# Designing a minibinder against a cyanobacterial cyclic nucleotide-binding domain

A phenylalanine on a short strand is the most distinctive residue of this site, surrounded by side chains from several helices of the starting binder. It belongs to our target, a cyclic nucleotide-binding domain-containing protein from Cyanobacteriota. Next to the strands, a long target helix offers more aromatic rings, interspersed with charges.

Target sequence: MTDLETRLRFLQEVAIFQEIEQNDFLPELAKTLEEVVFPANQTIFTKGDEGQLLYILVSGKVKVHLDDFTLAFLEPGAYFGEMALFESRPRSASATAVEESKCLVLTGEQVYQAIKESPNIALNLIRVLAQRVRKFNRLFGASEELFYLKLKKQT

Starting 92-residue minibinder: MTIDEKISEIYLYLRFNDDDDEEKELEKLKELFDKFTPEERAELKRQFRKIIEDDDGIDIDVAILFIAYELAAPEDVDEELARAFYDKIRRR

The two are predicted to dock like this:
Amino acid sequence: MTDLETRLRFLQEVAIFQEIEQNDFLPELAKTLEEVVFPANQTIFTKGDEGQLLYILVSGKVKVHLDDFTLAFLEPGAYFGEMALFESRPRSASATAVEESKCLVLTGEQVYQAIKESPNIALNLIRVLAQRVRKFNRLFGASEELFYLKLKKQT
Amino acid sequence: MTIDEKISEIYLYLRFNDDDDEEKELEKLKELFDKFTPEERAELKRQFRKIIEDDDGIDIDVAILFIAYELAAPEDVDEELARAFYDKIRRR
Repeated sequence: MTDLETRLRFLQEVAIFQEIEQNDFLPELAKTLEEVVFPANQTIFTKGDEGQLLYILVSGKVKVHLDDFTLAFLEPGAYFGEMALFESRPRSASATAVEESKCLVLTGEQVYQAIKESPNIALNLIRVLAQRVRKFNRLFGASEELFYLKLKKQT
Repeated sequence: MTIDEKISEIYLYLRFNDDDDEEKELEKLKELFDKFTPEERAELKRQFRKIIEDDDGIDIDVAILFIAYELAAPEDVDEELARAFYDKIRRR
């Protein structure tokens, strides 16, 4: 029982499940989620792979990378692999366990059912994506302006 | 901290910081990039060059990291690399 109760408490803290409605579906989801343990240095998926699984890191550390370029180290509570669910496109990056890591695994169907039970899950995903687009546009504008100022100084 | 851990710190800051204070953001980016040694900055530039000169399009997260580097350490980014980046971004 402590394992299921611990899993439910953990899921409630994952960003995708924040501010969701009455949590009848979350306990049921906690009962049905598969756990997978990845040994240290095992690649979970590779950029370009077909894949429909969403992962939530319970313990360990996962590296998100493009070939040999590291983008981020993810810590417990993070989720990854979500973009392939929504774009119908191959994995955009690779994920590798840098130490023994335990993940909860959600199928696209489980994610779809969770969104049907609580639309705020989709809103949480949309907010993250909207913030990324807004940040890129602002930073790109500032950077481009700086670049042209540097060119003027040289000429 | 390793170069990869330093890159990750910047990536996570850029991804999850929702503060609109541009001066604070730039100050923080300068702090984060100051942690890189000269050898690590050279390696970071080599990694950026490899990605930017590849035939593939540039990943948006890599593009954001390069932009942050240019804003935080403009003297460190050579003109040739910056031009290659902007040419690539403007193509489709």

All structures and outcomes here come from prediction, and no binding has been measured. Each step makes replacements in the template, the best binder so far, and is compared with it. Because replacements arrive together, the reasons offered are inferences.

## Step 1: Asp4Gln/Glu5Val/Arg15Glu

In binder helix 1, Asp4 hydrogen-bonds to target Thr70, Glu5 rests on target Phe73, and Arg15 pairs with target Glu82 while lying close to target Arg132. The combination is expected to hurt badly. Glu15 forms a salt bridge with Arg132, but Gln4 loses the hydrogen bond and Val5 only grazes Phe73, which may loosen the helix's hold on the strand.

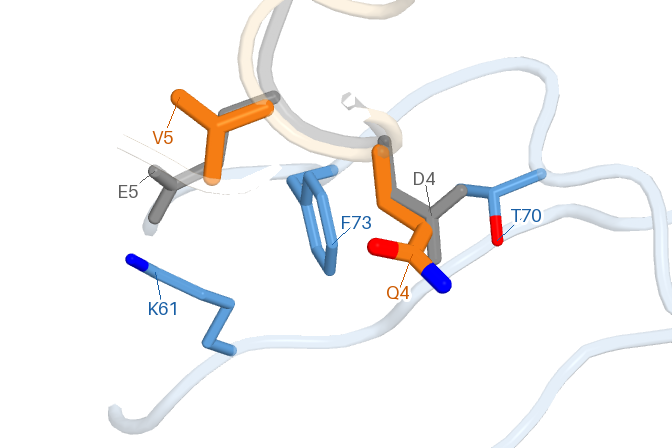
Asp4Gln/Glu5Val near target Thr70 and Phe73, with old side chains gray, new ones orange and target residues blue. In every panel, a dashed line is a polar contact in that particular model; a bond that most other predictions lack is treated as absent in the text.

## Step 2: Glu25Asp/Pro74Phe/Tyr86Phe

Glu25 forms salt bridges with target Lys135 and Arg138, loop residue Pro74 touches target Leu146, and Tyr86 lies between target Phe140 and Phe147, hydrogen-bonded to target Ser143. This variant underperforms in silico. Asp25 and Phe74 preserve the old contacts, so suspicion falls on Phe86, which lacks the hydroxyl that held Ser143.

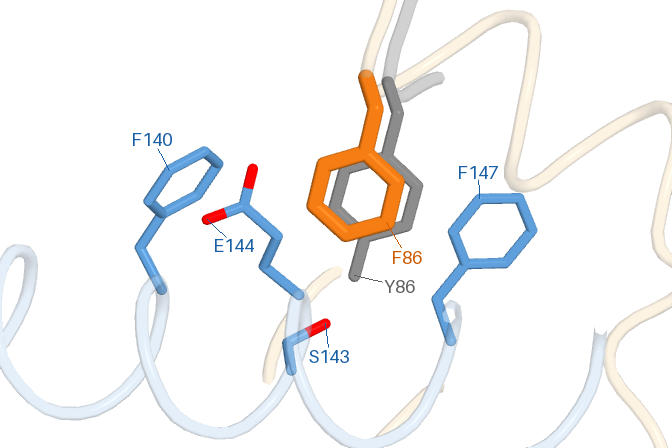
Tyr86Phe beside target Phe140, Ser143 and Phe147.

## Step 3: Ser8Leu/Tyr11Val/Gln47Phe

Ser8 hydrogen-bonds to the backbone of target Phe73, Tyr11 covers target Leu71 and Ala72, and Gln47 borders target Phe69. The design falls far behind in silico, and the binder cannot be placed reliably. Leucine may be too bulky so near the strand, though there are no contacts to check.

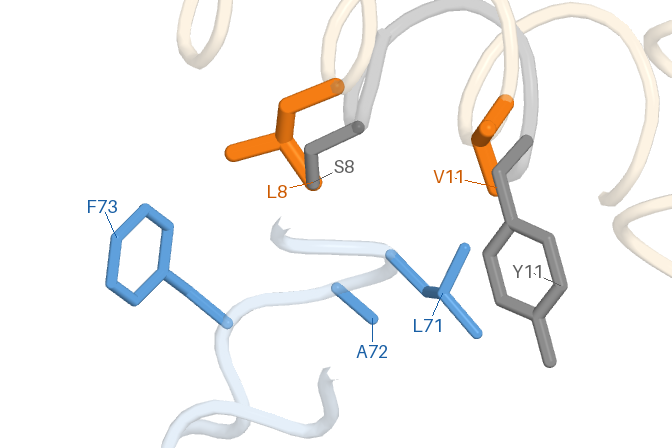
Ser8Leu/Tyr11Val with target Leu71, Ala72 and Phe73.

## Step 4: Glu25Met/Lys50Ile/Tyr86Lys

Glu25 pairs with target Lys135 and Arg138, Lys50 with target Asp68, and Tyr86 holds target Ser143. These replacements are expected to hurt. Met25 finds target Leu139, but the salt bridges from positions 25 and 50 vanish, and Lys86 leaves target Phe140 and Ser143. Either loss could be responsible.

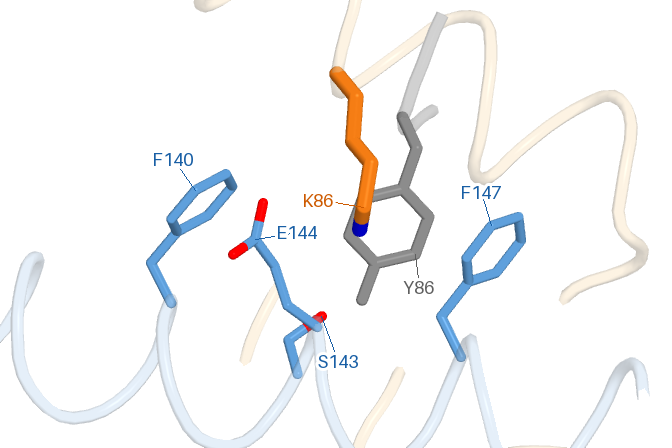
Tyr86Lys among target Phe140, Ser143, Glu144 and Phe147.

## Step 5: Asp4Phe/Ile7Val/Glu22Pro

Asp4 bonds to target Thr70, Ile7 touches target Phe69, and Glu22 lies along target Arg138. In silico, the result underperforms. Phe4 reaches Phe69 and Val7 stays on it, but the Thr70 hydrogen bond is gone. Pro22 gives up Arg138 and may also disturb helix 2.

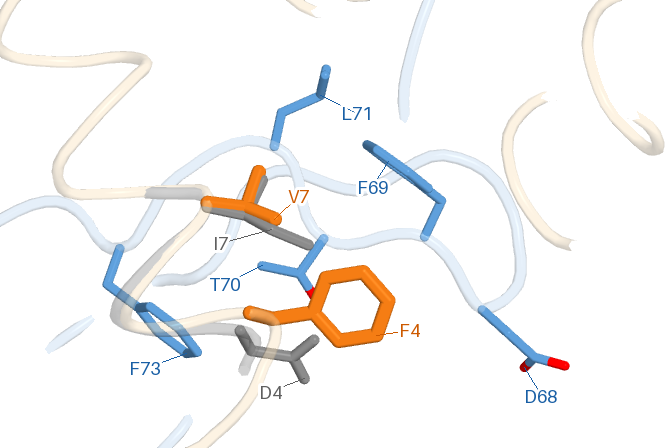
Asp4Phe/Ile7Val near target Phe69, Thr70 and Phe73.

## Step 6: Glu25Asp/Leu71Glu/Pro74Phe

Two replacements return from step 2, at Glu25 (target Lys135 and Arg138) and Pro74 (target Leu146). The third affects binder Leu71, nestled against target Leu139, Ala142 and Ser143. The set is expected to hurt severely. Glu71 hydrogen-bonds to Ser143 but abandons the greasy patch, and Phe74 slips off Leu146. A carboxylate probably suits this nonpolar surface poorly.

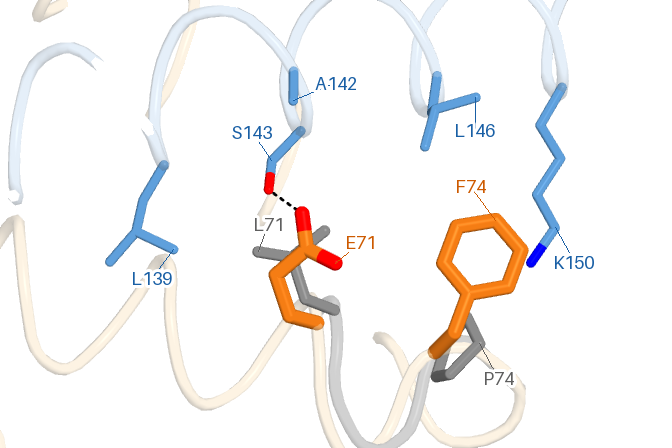
Leu71Glu/Pro74Phe facing target Leu139, Ala142 and Leu146.

## Step 7: Leu65Ala/Glu70Phe/Arg83Glu

Leu65 contacts target Phe69, Glu70 hydrogen-bonds to target Ser143, and Arg83 leans on target Phe147. The template outperforms this variant in silico. Phe70 reaches target Leu146, Phe147 and Lys150, and Glu83 keeps its contact, but Ala65 no longer reaches Phe69. Opening that pocket may cost more than the new ring gains.

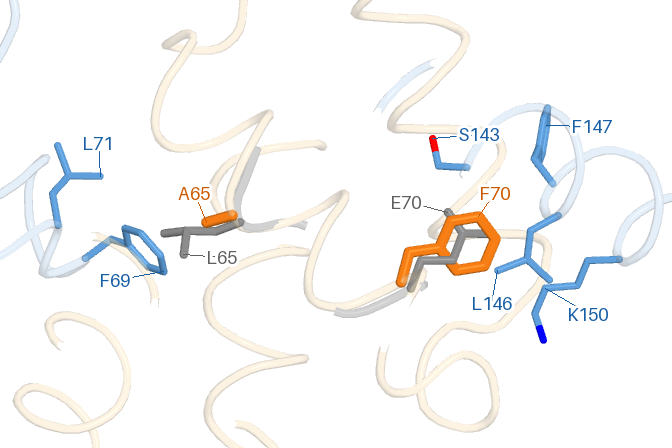
Leu65Ala/Glu70Phe with target Phe69, Leu146 and Phe147.

## Step 8: Ile64Leu/Ile67Asn/Glu70Val

Along helix 4, Ile64 touches target Phe136, Ile67 spans target Phe136 to Ser143, and Glu70 hydrogen-bonds to that serine. The trio is expected to help and becomes the template. Asn67 takes over the Ser143 hydrogen bond, Val70 rests against the serine, Leu64 shifts to target Lys135 and Leu139, and binder Ala63 meets Phe136. A neutral amide plausibly satisfies the hydroxyl without bringing a charge into nonpolar surroundings.

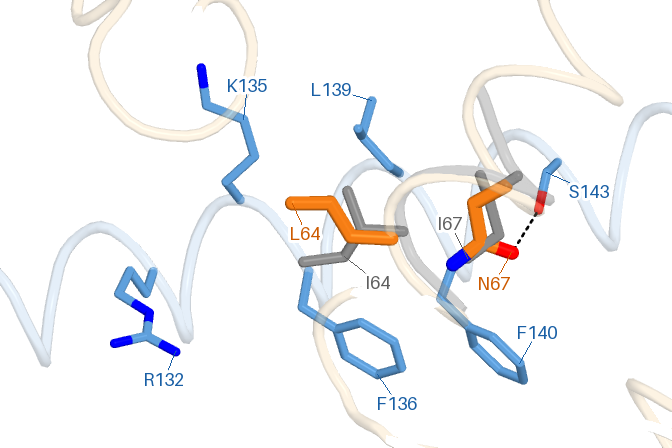
Ile64Leu/Ile67Asn against target Phe136, Leu139 and Ser143.

## Step 9: Leu12Glu/Ala63Glu/Asn67Glu

Leu12 touches target Ala72, Ala63 meets target Phe136, and Asn67 bonds to target Ser143. This design underperforms heavily in silico. Glu63 and Glu67 set charges against Phe136, probably at a desolvation cost, and Glu67 trades its Ser143 bond for the backbone of target Phe140. Glu12 leaves the target, and binder Ser8 loses its hold on the strand.

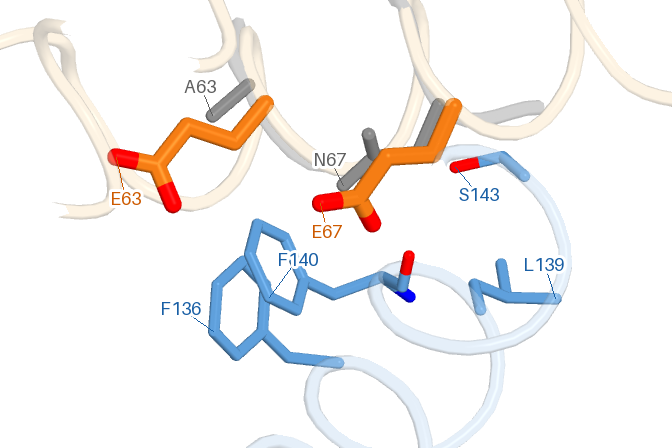
Ala63Glu/Asn67Glu beside target Phe136, Phe140 and Ser143.

## Step 10: Ile51Leu/Val62Ile/Leu65Phe

All three original side chains surround target Phe69. Replacing them is expected to hurt a great deal. Leu51 stays on the ring and Ile62 adds target Leu66 and Leu71, but Phe65 makes no lasting contact, and binder Asp61 loses its salt bridge to target Arg132. The pocket seems to have little room for extra bulk.

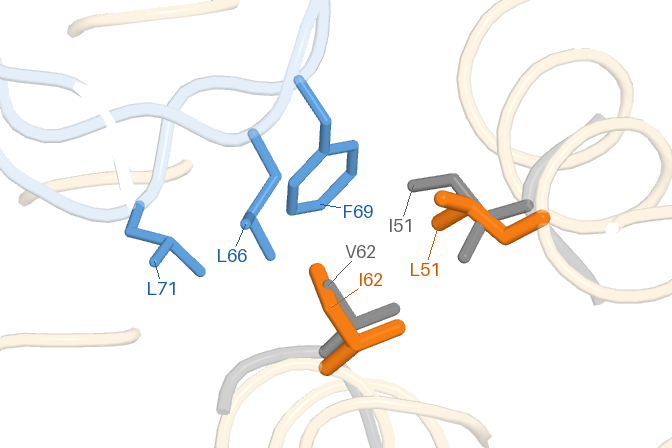
Ile51Leu/Val62Ile around target Leu66, Phe69 and Leu71.

## Step 11: Arg15Gln/Ile60Glu/Ala84Gly

Arg15 sits between target Glu82 and Arg132, Ile60 touches target Phe136, and Ala84 has no regular target partner. The variant outperforms the template in silico and takes its place. Gln15 hydrogen-bonds to Arg132, likely relieving repulsion between like charges. Glu60 only brushes Phe136, which binder Leu64 and Ile89 now contact, and Gly84 stays off the interface.

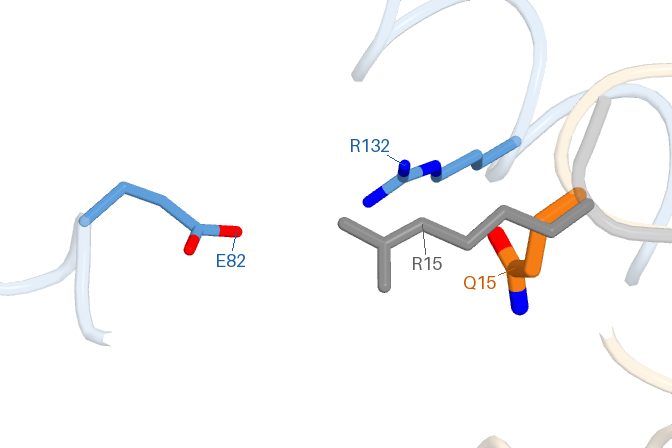
Arg15Gln near target Glu82 and Arg132.

## Step 12: Glu25Lys/Pro74Asn/Ile89Val

Glu25 pairs with target Lys135 and Arg138, Pro74 touches target Leu146, and Ile89 reaches target Phe136 and Phe140. A large setback follows in silico. Asn74 keeps the proline's contacts, while Val89 loses Phe136 and Lys25 disengages. Reversing the charge opposite a basic patch is the likeliest cause.

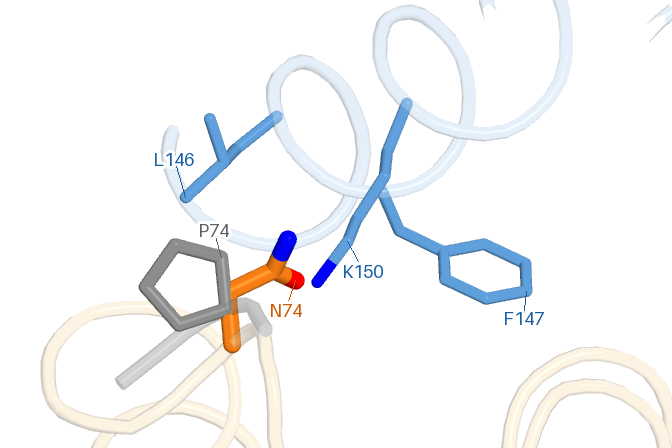
Pro74Asn beside target Leu146 and Lys150.

## Step 13: Gln15Ala/Glu60Gln/Leu71Arg

Gln15 bonds to target Arg132, Glu60 skims target Phe136, and binder Leu71 covers target Leu139 and Ala142. Together the replacements are expected to hurt. Gln60 changes little, but Ala15 cannot make the hydrogen bond, Arg71 hardly engages, and binder Tyr86 loses its bonds to target Ser143. The patch opposite position 71 seems ill-suited to either charge.

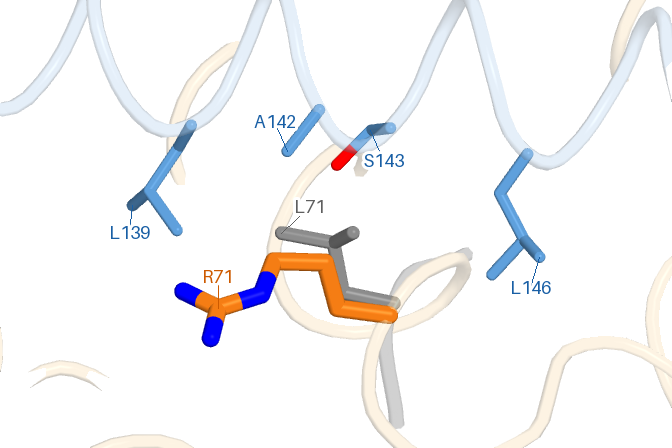
Leu71Arg opposite target Leu139, Ala142 and Ser143.

## Step 14: Ile7Met/Val77Ala/Tyr86His

Ile7 touches target Phe69, the Val77 backbone bonds to target Lys150, and Tyr86 holds both side chain and backbone of target Ser143. Here the design underperforms in silico. His86 keeps the side-chain bond but misses the backbone, while Met7 and Ala77 make only glancing contacts. Several small losses probably add up.

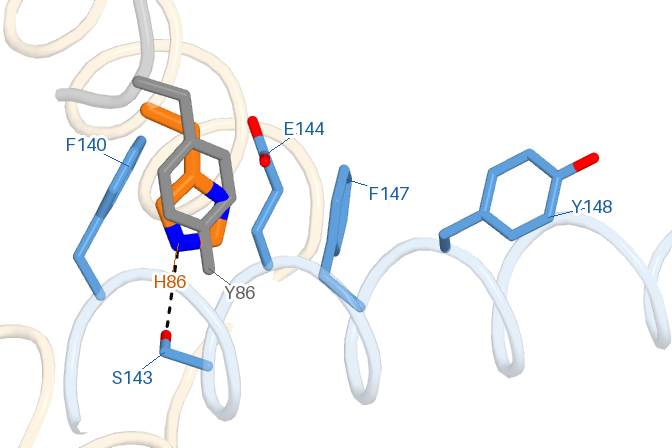
Tyr86His among target Phe140, Ser143 and Phe147.

## Step 15: Tyr11Glu/Leu12Ile/Glu22Thr

Tyr11 and Leu12 cover target Ala72, and Glu22 now forms a salt bridge with target Arg138. The change is expected to hurt. Glu11 retains only target Leu71, Ile12 just brushes target Phe73, and Thr22 touches Arg138 without pairing charges. Uncovering Ala72 may weaken the strand contact.

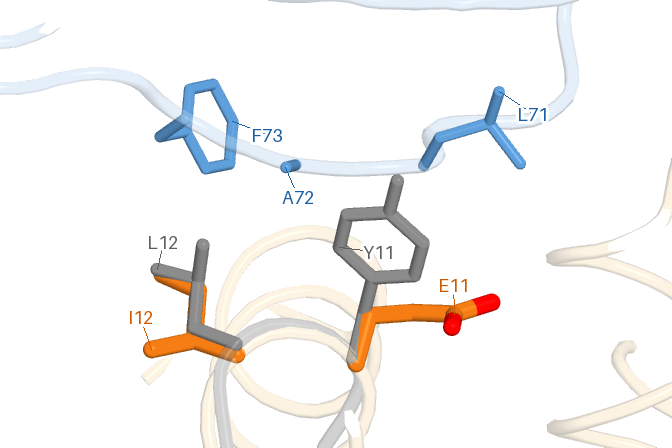
Tyr11Glu/Leu12Ile over target Leu71, Ala72 and Phe73.

## Step 16: Ser8Trp/Val77Glu/Ile89Met

Ser8 bonds to the backbone of target Phe73, Val77 to target Lys150, and Ile89 contacts target Phe136 and Phe140. This variant underperforms by a wide margin in silico, with no trustworthy binding arrangement. As in step 3, a large residue at position 8 is suspect, though neither step isolates it.

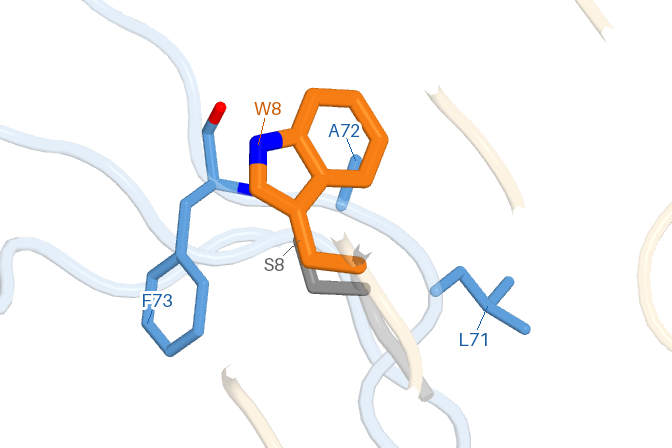
Ser8Trp next to target Ala72 and Phe73.

## Step 17: Leu44Val/Leu71Ala/Pro74Tyr

Leu44 now touches target Phe69, binder Leu71 covers target Leu139 and Ala142, and Pro74 meets target Leu146. In silico the template stays ahead. All those contacts disappear, leaving Ala71 on target Ser143 and Tyr74 on target Lys150. Thinner hydrophobic packing is the probable reason.

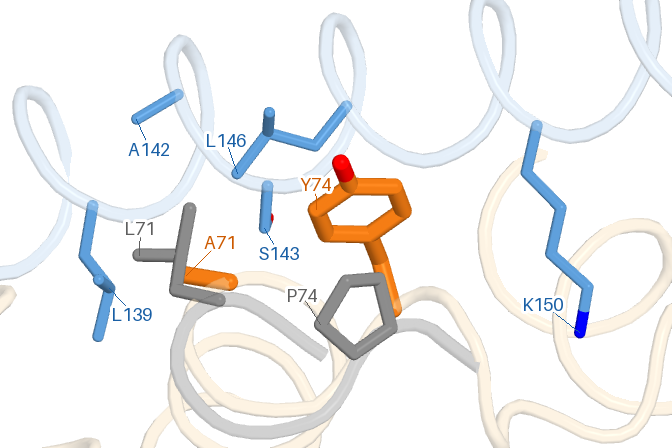
Leu71Ala/Pro74Tyr along target Leu139, Ser143, Leu146 and Lys150.

## Step 18: Leu14Trp/Ile51Ala/Leu64Trp

The Leu14 backbone bonds to target Lys135, Ile51 flanks target Phe69, and Leu64 touches target Phe136 and Leu139. These replacements are expected to hurt considerably. Both tryptophans reach Phe136, but Lys135 loses its links to binder positions 14 and 25, and Ala51 leaves Phe69. Crowding in one place and a cavity in another could explain it.

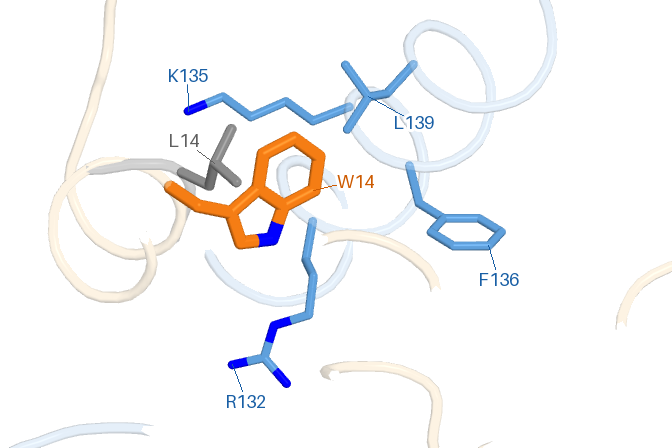
Leu14Trp near target Lys135 and Phe136.

## The final design

The best design is the template from step 11, carrying Arg15Gln/Ile60Glu/Ile64Leu/Ile67Asn/Glu70Val/Ala84Gly. It outperforms the start in silico, and its interface is predicted with confidence.

Final sequence: MTIDEKISEIYLYLQFNDDDDEEKELEKLKELFDKFTPEERAELKRQFRKIIEDDDGIDEDVALLFNAYVLAAPEDVDEELARGFYDKIRRR

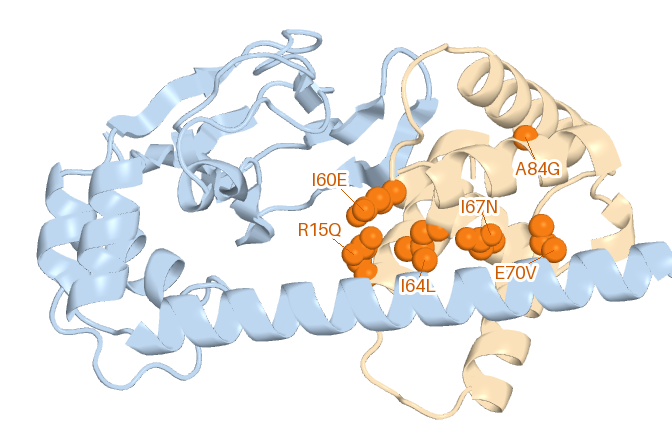
The final complex, with the target pale blue, the binder pale orange and side chains that differ from the start as orange spheres.

## What this target wants

On the strand side, the predictions favor a snug, mostly aliphatic pocket for target Phe69, built from binder Ile7, Leu44, Phe48, Ile51, Val62 and Leu65. Helix 1 does best with Asp4 bonding to target Thr70, a small Ser8 against the backbone, and Tyr11 and Leu12 over target Ala72.

On the target helix, they favor mid-sized hydrophobic residues at binder positions 64, 71 and 89, with neutral Asn67 and Tyr86 bonding to target Ser143. The charged rim suits acids at binder positions 22 and 25, facing target Lys135 and Arg138, and a neutral Gln15 beside target Arg132.

The modelled results argue against bulk at binder position 8, charge at 63, 67 or 71, a positive residue at 25, and overfilling or hollowing out the pocket for target Phe69. Each of these lessons rests on grouped replacements and awaits experiment.